Recognition of Interferon Lambda-1 by a Designed Minibinder

The target was human interferon lambda-1, an antiviral cytokine.

Target sequence: GPVPTSKPTTTGKGCHIGRFKSLSPQELASFKKARDALEESLKLKNWSCSSPVFPGNWDLRLLQVRERPVALEAELALTLKVLEAAAGPALEDVLDQPLHTLHHILSQLQACIQPQPTAGPRPRGRLHHWLHRLQEAPKKESAGCLEASVTFNLFRLLTRDLKYVADGNLCLRTSTHPEST

Starting binder, 93 residues: NKKIRRRNLLQFINVFFGGGSEESDEIVKKLKKVLKSDDDDVDDELEEIKKMLEKRVKELEKEIENAEDPDSDETYDLKLEKDELEVVLRFLQ

Predicted structure:
Amino acid sequence: GPVPTSKPTTTGKGCHIGRFKSLSPQELASFKKARDALEESLKLKNWSCSSPVFPGNWDLRLLQVRERPVALEAELALTLKVLEAAAGPALEDVLDQPLHTLHHILSQLQACIQPQPTAGPRPRGRLHHWLHRLQEAPKKESAGCLEASVTFNLFRLLTRDLKYVADGNLCLRTSTHPEST
Amino acid sequence: NKKIRRRNLLQFINVFFGGGSEESDEIVKKLKKVLKSDDDDVDDELEEIKKMLEKRVKELEKEIENAEDPDSDETYDLKLEKDELEVVLRFLQ
């Protein structure tokens, strides 16, 4: 028989990112508490960004449907990395459940992406520029800028960005608009 | 400190605020002008702007509550506009 692959194989049945397009009231409350605590911490810091980590037009509708999971994975990975670094003693309790939920979402998203060949076409155009910006931000920007960026971006990620990826995975992509909206 | 919070709010507006409507953009434009001023005597202007923002947030809440499709793109855009204005309000306090 065939040798098991070295990677977990998901046949689409294991990709259940759609359950996260609507967070429960309890999940939303935990994220709201975390956001409020992070914002209070940021109010006491003299932070600045040299350039936007998430461009002002960060809207996954501007990407092809197949590109959206890749952008969301990068967005979520950066968010987790920054929030984990920010989770000192003052924030660890309030961030515990949010970090657990974000890790779960990332794990599910990665399972949806993992079956793709690693030698697929390199990202070009808008996706390339967005990924490059997210990759460079930890090298160029202060911790305060990174914390502010992921904090202010958190609810766009959880509500709109996640929805666009979850809907794309569950809906047949039978049409594309001639121009973006 | 009041100066740090106002500086951070200007950073938020310049780098993160995406807007969503002409009404919200005009209120934030007025705020940005006040925040760039070196005048220490702007509390009345900020309080007026705070009330304008509070009114706009309430309007957005009602529009979201009255939305026929809470999962539409338009409804999510309203939620994000509201969320951005709420950041501004929290930093004005």

The site on the target combined a loop around W47, a hydrophobic patch at F152 and a basic cluster of R61, R160 and K163. The binder's first helix lay against the loop, its fourth faced the cluster, and both met F152. All structures and binding effects described here, however plausible, were computed rather than measured. Each trial edited the baseline, the best binder up to that point.

Trial 1. The edit D to Q at position 73 was predicted to be a large loss for binding. On the fourth helix, the aspartate had formed salt bridges with target R61 and K163 and rested against Y164. Glutamine only grazed target D59, R61 and L62, and nearby binder D71 lost its backbone hydrogen bond to target K163. The basic cluster appeared to need a negative charge here, and the baseline stood.

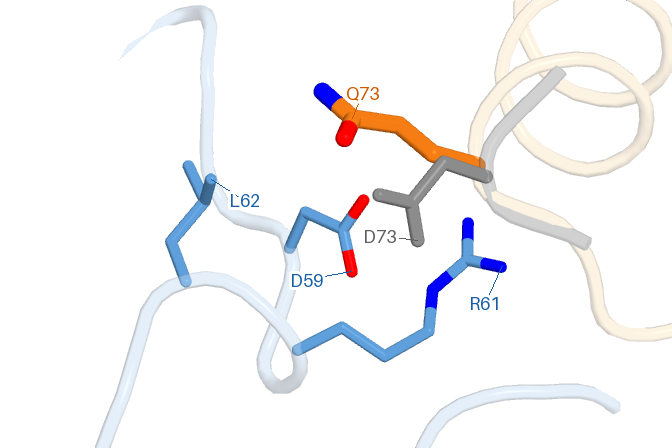
D to Q at position 73, with the old binder laid onto the new pose, the old side chain gray, the new one orange and target D59, R61 and L62 blue. The close-ups each come from a single predicted structure, whose polar contacts are dashed; the text goes by what most predictions agree on, which may be fewer bonds.

Trial 2. As modelled, D to E at position 73 probably left recognition intact. Glutamate retained the salt bridge to target R61, though not the contacts with K163 and Y164. A carboxylate paired with R61 thus seemed sufficient, but the edit was not retained.

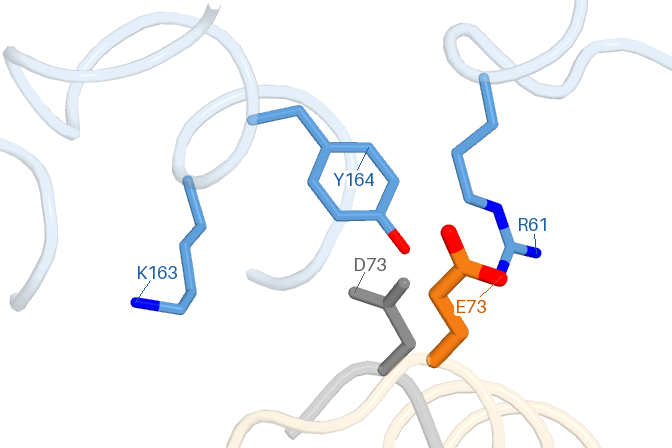
D to E at position 73, with target R61, K163 and Y164.

Trial 3. For F to Y at position 12 together with K to M at position 79, the computed change in binding was a slight increase. On the first helix, tyrosine lay against target F152 as phenylalanine had. On the fourth, methionine reached target F155, whereas lysine had lacked a stable partner. A flexible nonpolar chain suits an aromatic surface, although neither edit was tested alone. Both entered the baseline.

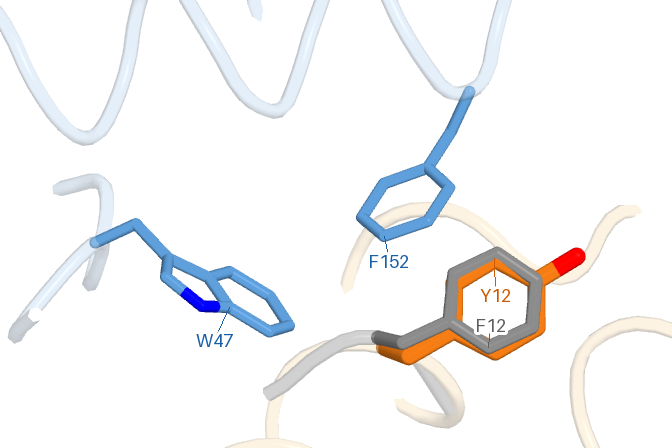
F to Y at position 12, with target W47 and F152.

Trial 4. The edit G to V at position 18 was a predicted gain for binding. In the loop after the first helix, glycine had scarcely reached target G56, while valine settled against it. Binder R7 also gained hydrogen bonds to target N46 and the W47 backbone. The added bulk plausibly filled a gap at the rim of the interface, and valine was carried forward.

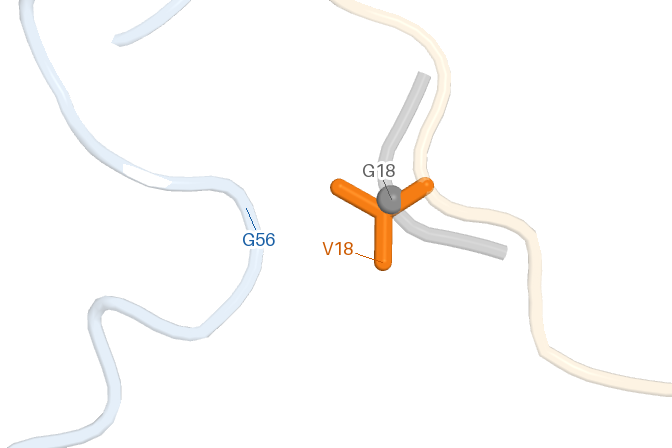
G to V at position 18, with target G56.

Trial 5. According to the model, R to K at position 90 probably impaired recognition. Near the end of the fourth helix, arginine had paired with target E39 and made a backbone hydrogen bond to K43, despite lying near the positive R35. Lysine paired with both target D36 and E39, but that hydrogen bond disappeared, as did contacts from binder I4 and R7. The extra salt bridge apparently did not compensate, and arginine stayed.

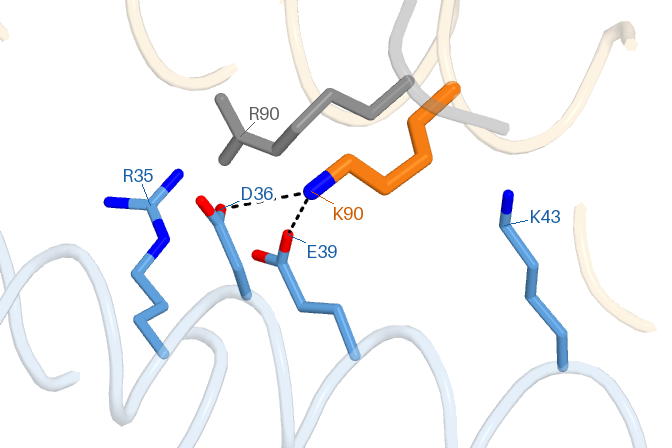
R to K at position 90, with target R35, D36, E39 and K43.

Trial 6. For Q to L at position 11 with R to K at position 90, the predicted change in binding was a large decrease. On the first helix, glutamine had lain against target W47 and S48. The edited binder could not be placed reliably, so its contacts were unknown. Since the lysine alone had cost less, leucine probably added to the damage, perhaps by removing a polar group beside the target loop. Both edits were discarded.

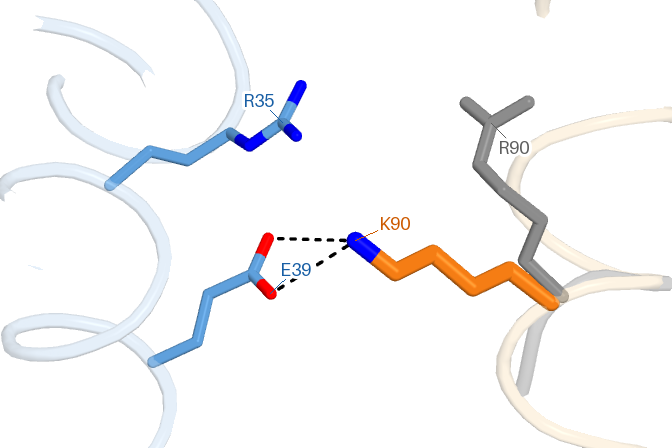
R to K at position 90, with the old binder laid onto the new pose and target R35 and E39 drawn.

Trial 7. The edit D to Q at position 83 was, by prediction, a non-event for binding. This fourth-helix residue gave up its salt bridge to target R35 but still touched F155, while binder R90 gained a bridge to target D36. The original ion pair seemed dispensable or replaceable, and the baseline was unchanged.

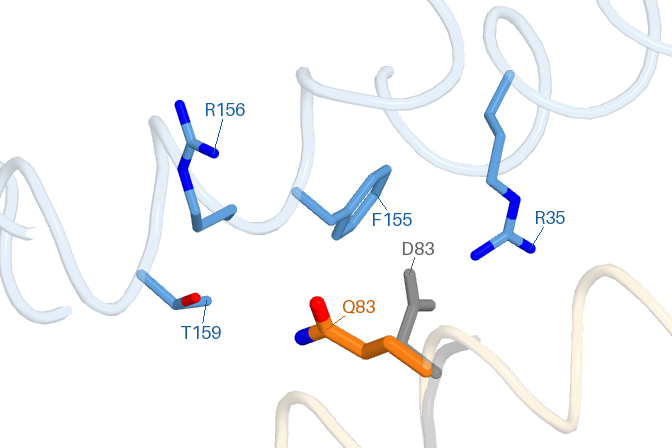
D to Q at position 83, with target R35, F155, R156 and T159.

Trial 8. In the model, N to D at position 8 probably preserved recognition. From the first helix, asparagine had hydrogen-bonded to the target backbone at L42, K43 and K45. Aspartate, which lacks the amide donor, kept only the packing against target W47. The contacts did not explain why this cost so little. Asparagine remained.

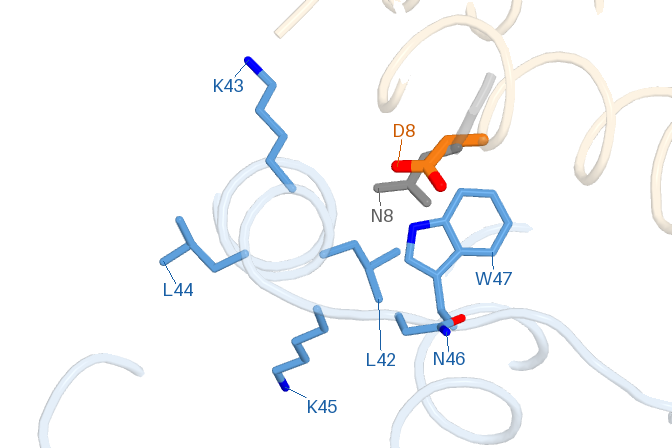
N to D at position 8, with target L42 through W47.

Trial 9. For I to W at position 4 with N to M at position 8, computed binding showed a large decrease. Early in the first helix, isoleucine had touched target L44; tryptophan spread across K43 to K45 and hydrogen-bonded to the K43 backbone. Methionine met target K43 and W47 without asparagine's hydrogen bonds. Aspartate had shed those bonds harmlessly, so added bulk at either position was a likelier cause. Neither edit was kept.

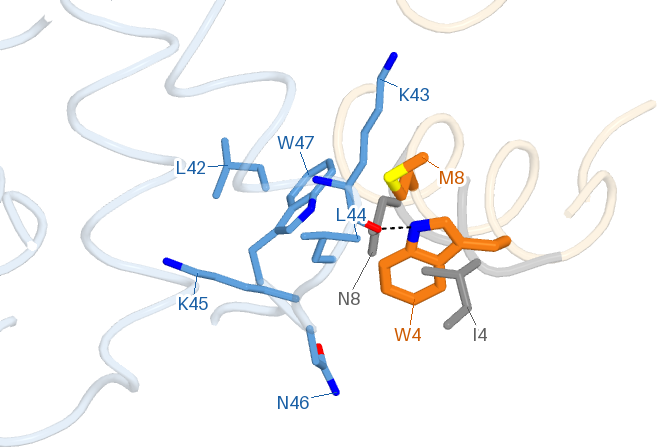
N to M at position 8 and I to W at position 4, with target L42 through W47.

Trial 10. The edit D to E at position 73, repeated on the newer baseline, was predicted to be neutral for binding. Glutamate lost aspartate's hydrogen bond to target Y164 but still lay against it and paired with R61. Charge again seemed to matter more than length, and aspartate stayed.

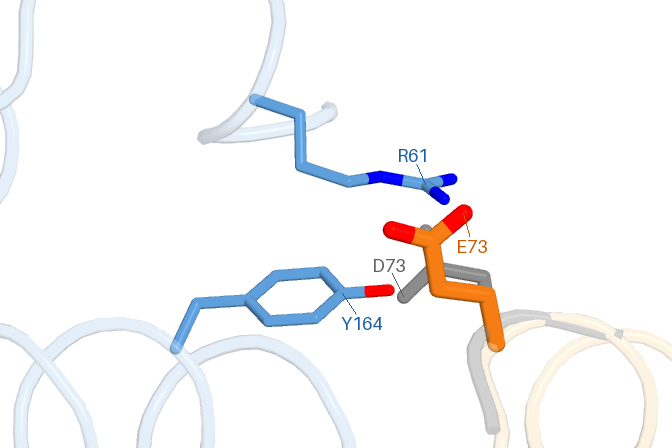
D to E at position 73, with target R61 and Y164.

Trial 11. As modelled, I to R at position 4 with R to K at position 7 probably weakened recognition. The new arginine kept contact with target L44, bonded to its backbone and reached K45. One helical turn along, lysine found no lasting partner where arginine had bonded to target N46 and W47. Those bonds had also vanished in neutral trials, so the cause remained uncertain. The pair was dropped.

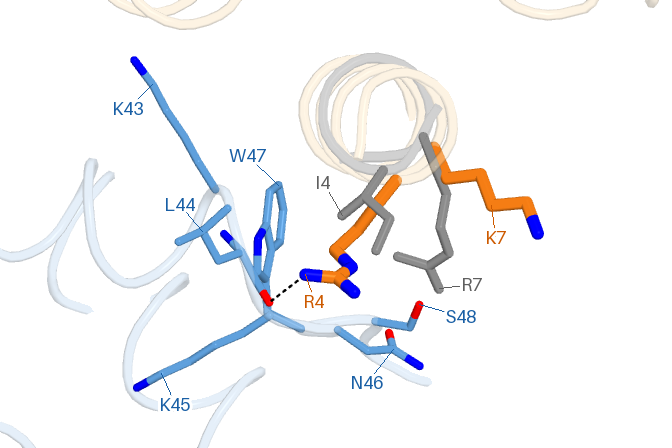
I to R at position 4 and R to K at position 7, with target K43 through S48.

Trial 12. For D to N at position 83, the predicted change in binding was a slight increase. Asparagine stayed against target F155 without the salt bridge to R35, which binder R90 now touched. Glutamine had done likewise but had lost contacts at binder R7 and V18, so the shorter amide may have been easier to accommodate. Asparagine joined the baseline.

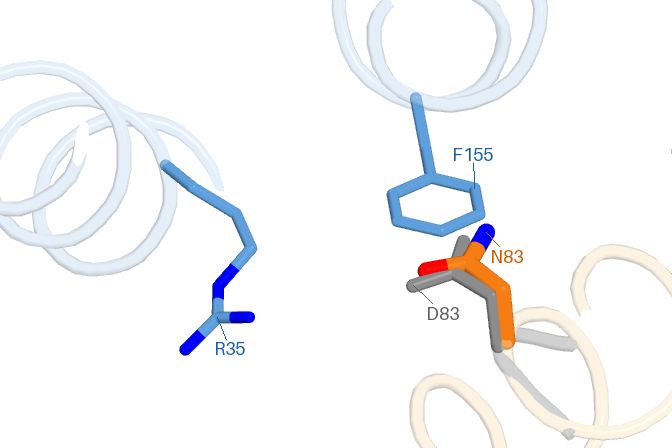
D to N at position 83, with target R35 and F155.

Trial 13. The edit V to M at position 15 made little difference to predicted binding. On the first helix, methionine kept valine's contacts with target C49 and P52 and added S51. The loop seemed to tolerate the longer chain without rewarding it, and valine remained.

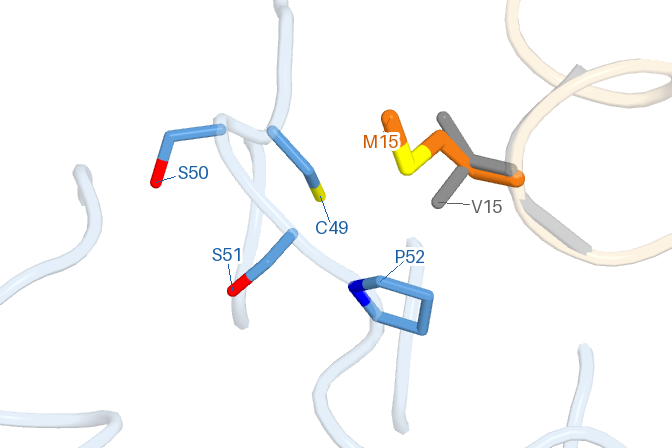
V to M at position 15, with target C49, S50, S51 and P52.

Trial 14. According to the model, D to K at position 77 probably left recognition intact. Aspartate on the fourth helix had bridged to target R61 and R160, whereas lysine made no persistent contact. The contacts did not explain this tolerance of a reversed charge, and the baseline stood.

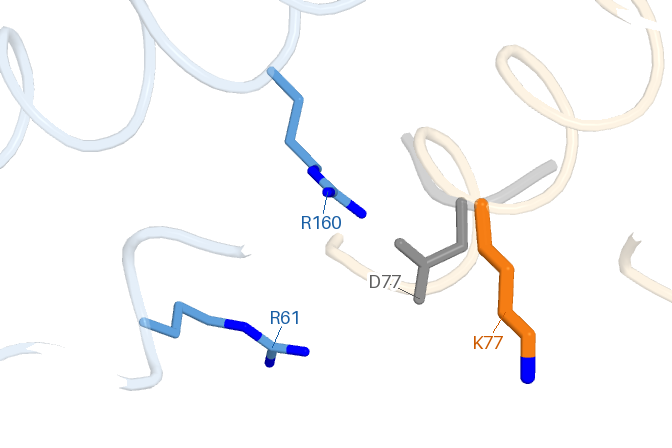
D to K at position 77, with target R61 and R160.

The best design came from trial 12 and carried Y12, V18, M79 and N83. It was predicted to bind far better than the starting binder, with a confidently modelled interface.

Final sequence: NKKIRRRNLLQYINVFFVGGSEESDEIVKKLKKVLKSDDDDVDDELEEIKKMLEKRVKELEKEIENAEDPDSDETYDLMLEKNELEVVLRFLQ

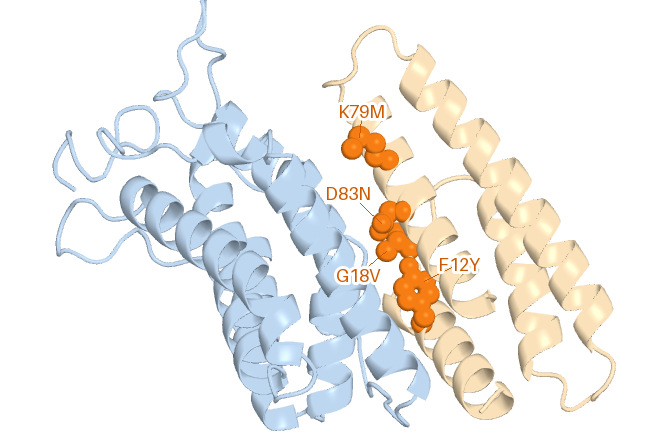
The whole final complex, with the target pale blue, the binder pale orange and side chains that differ from the start as orange spheres.

Overall, the predictions favored an acidic side chain at binder position 73, facing target R61, while the acid at 77 was dispensable. They favored a binder with aromatic or nonpolar residues at 12, 16, 87 and 91 around target F152, although only position 12 was varied. Valine was preferred to glycine at 18, and arginine to lysine at 90. Smaller preferences were for asparagine at 83 and for methionine at 79 jointly with tyrosine at 12. Along the target loop, they favored keeping binder I4, R7, N8 and Q11, mostly on the evidence of paired edits, with aspartate tolerated at 8. They disfavored a neutral amide at 73, bulky residues together at 4 and 8, and probably leucine at 11.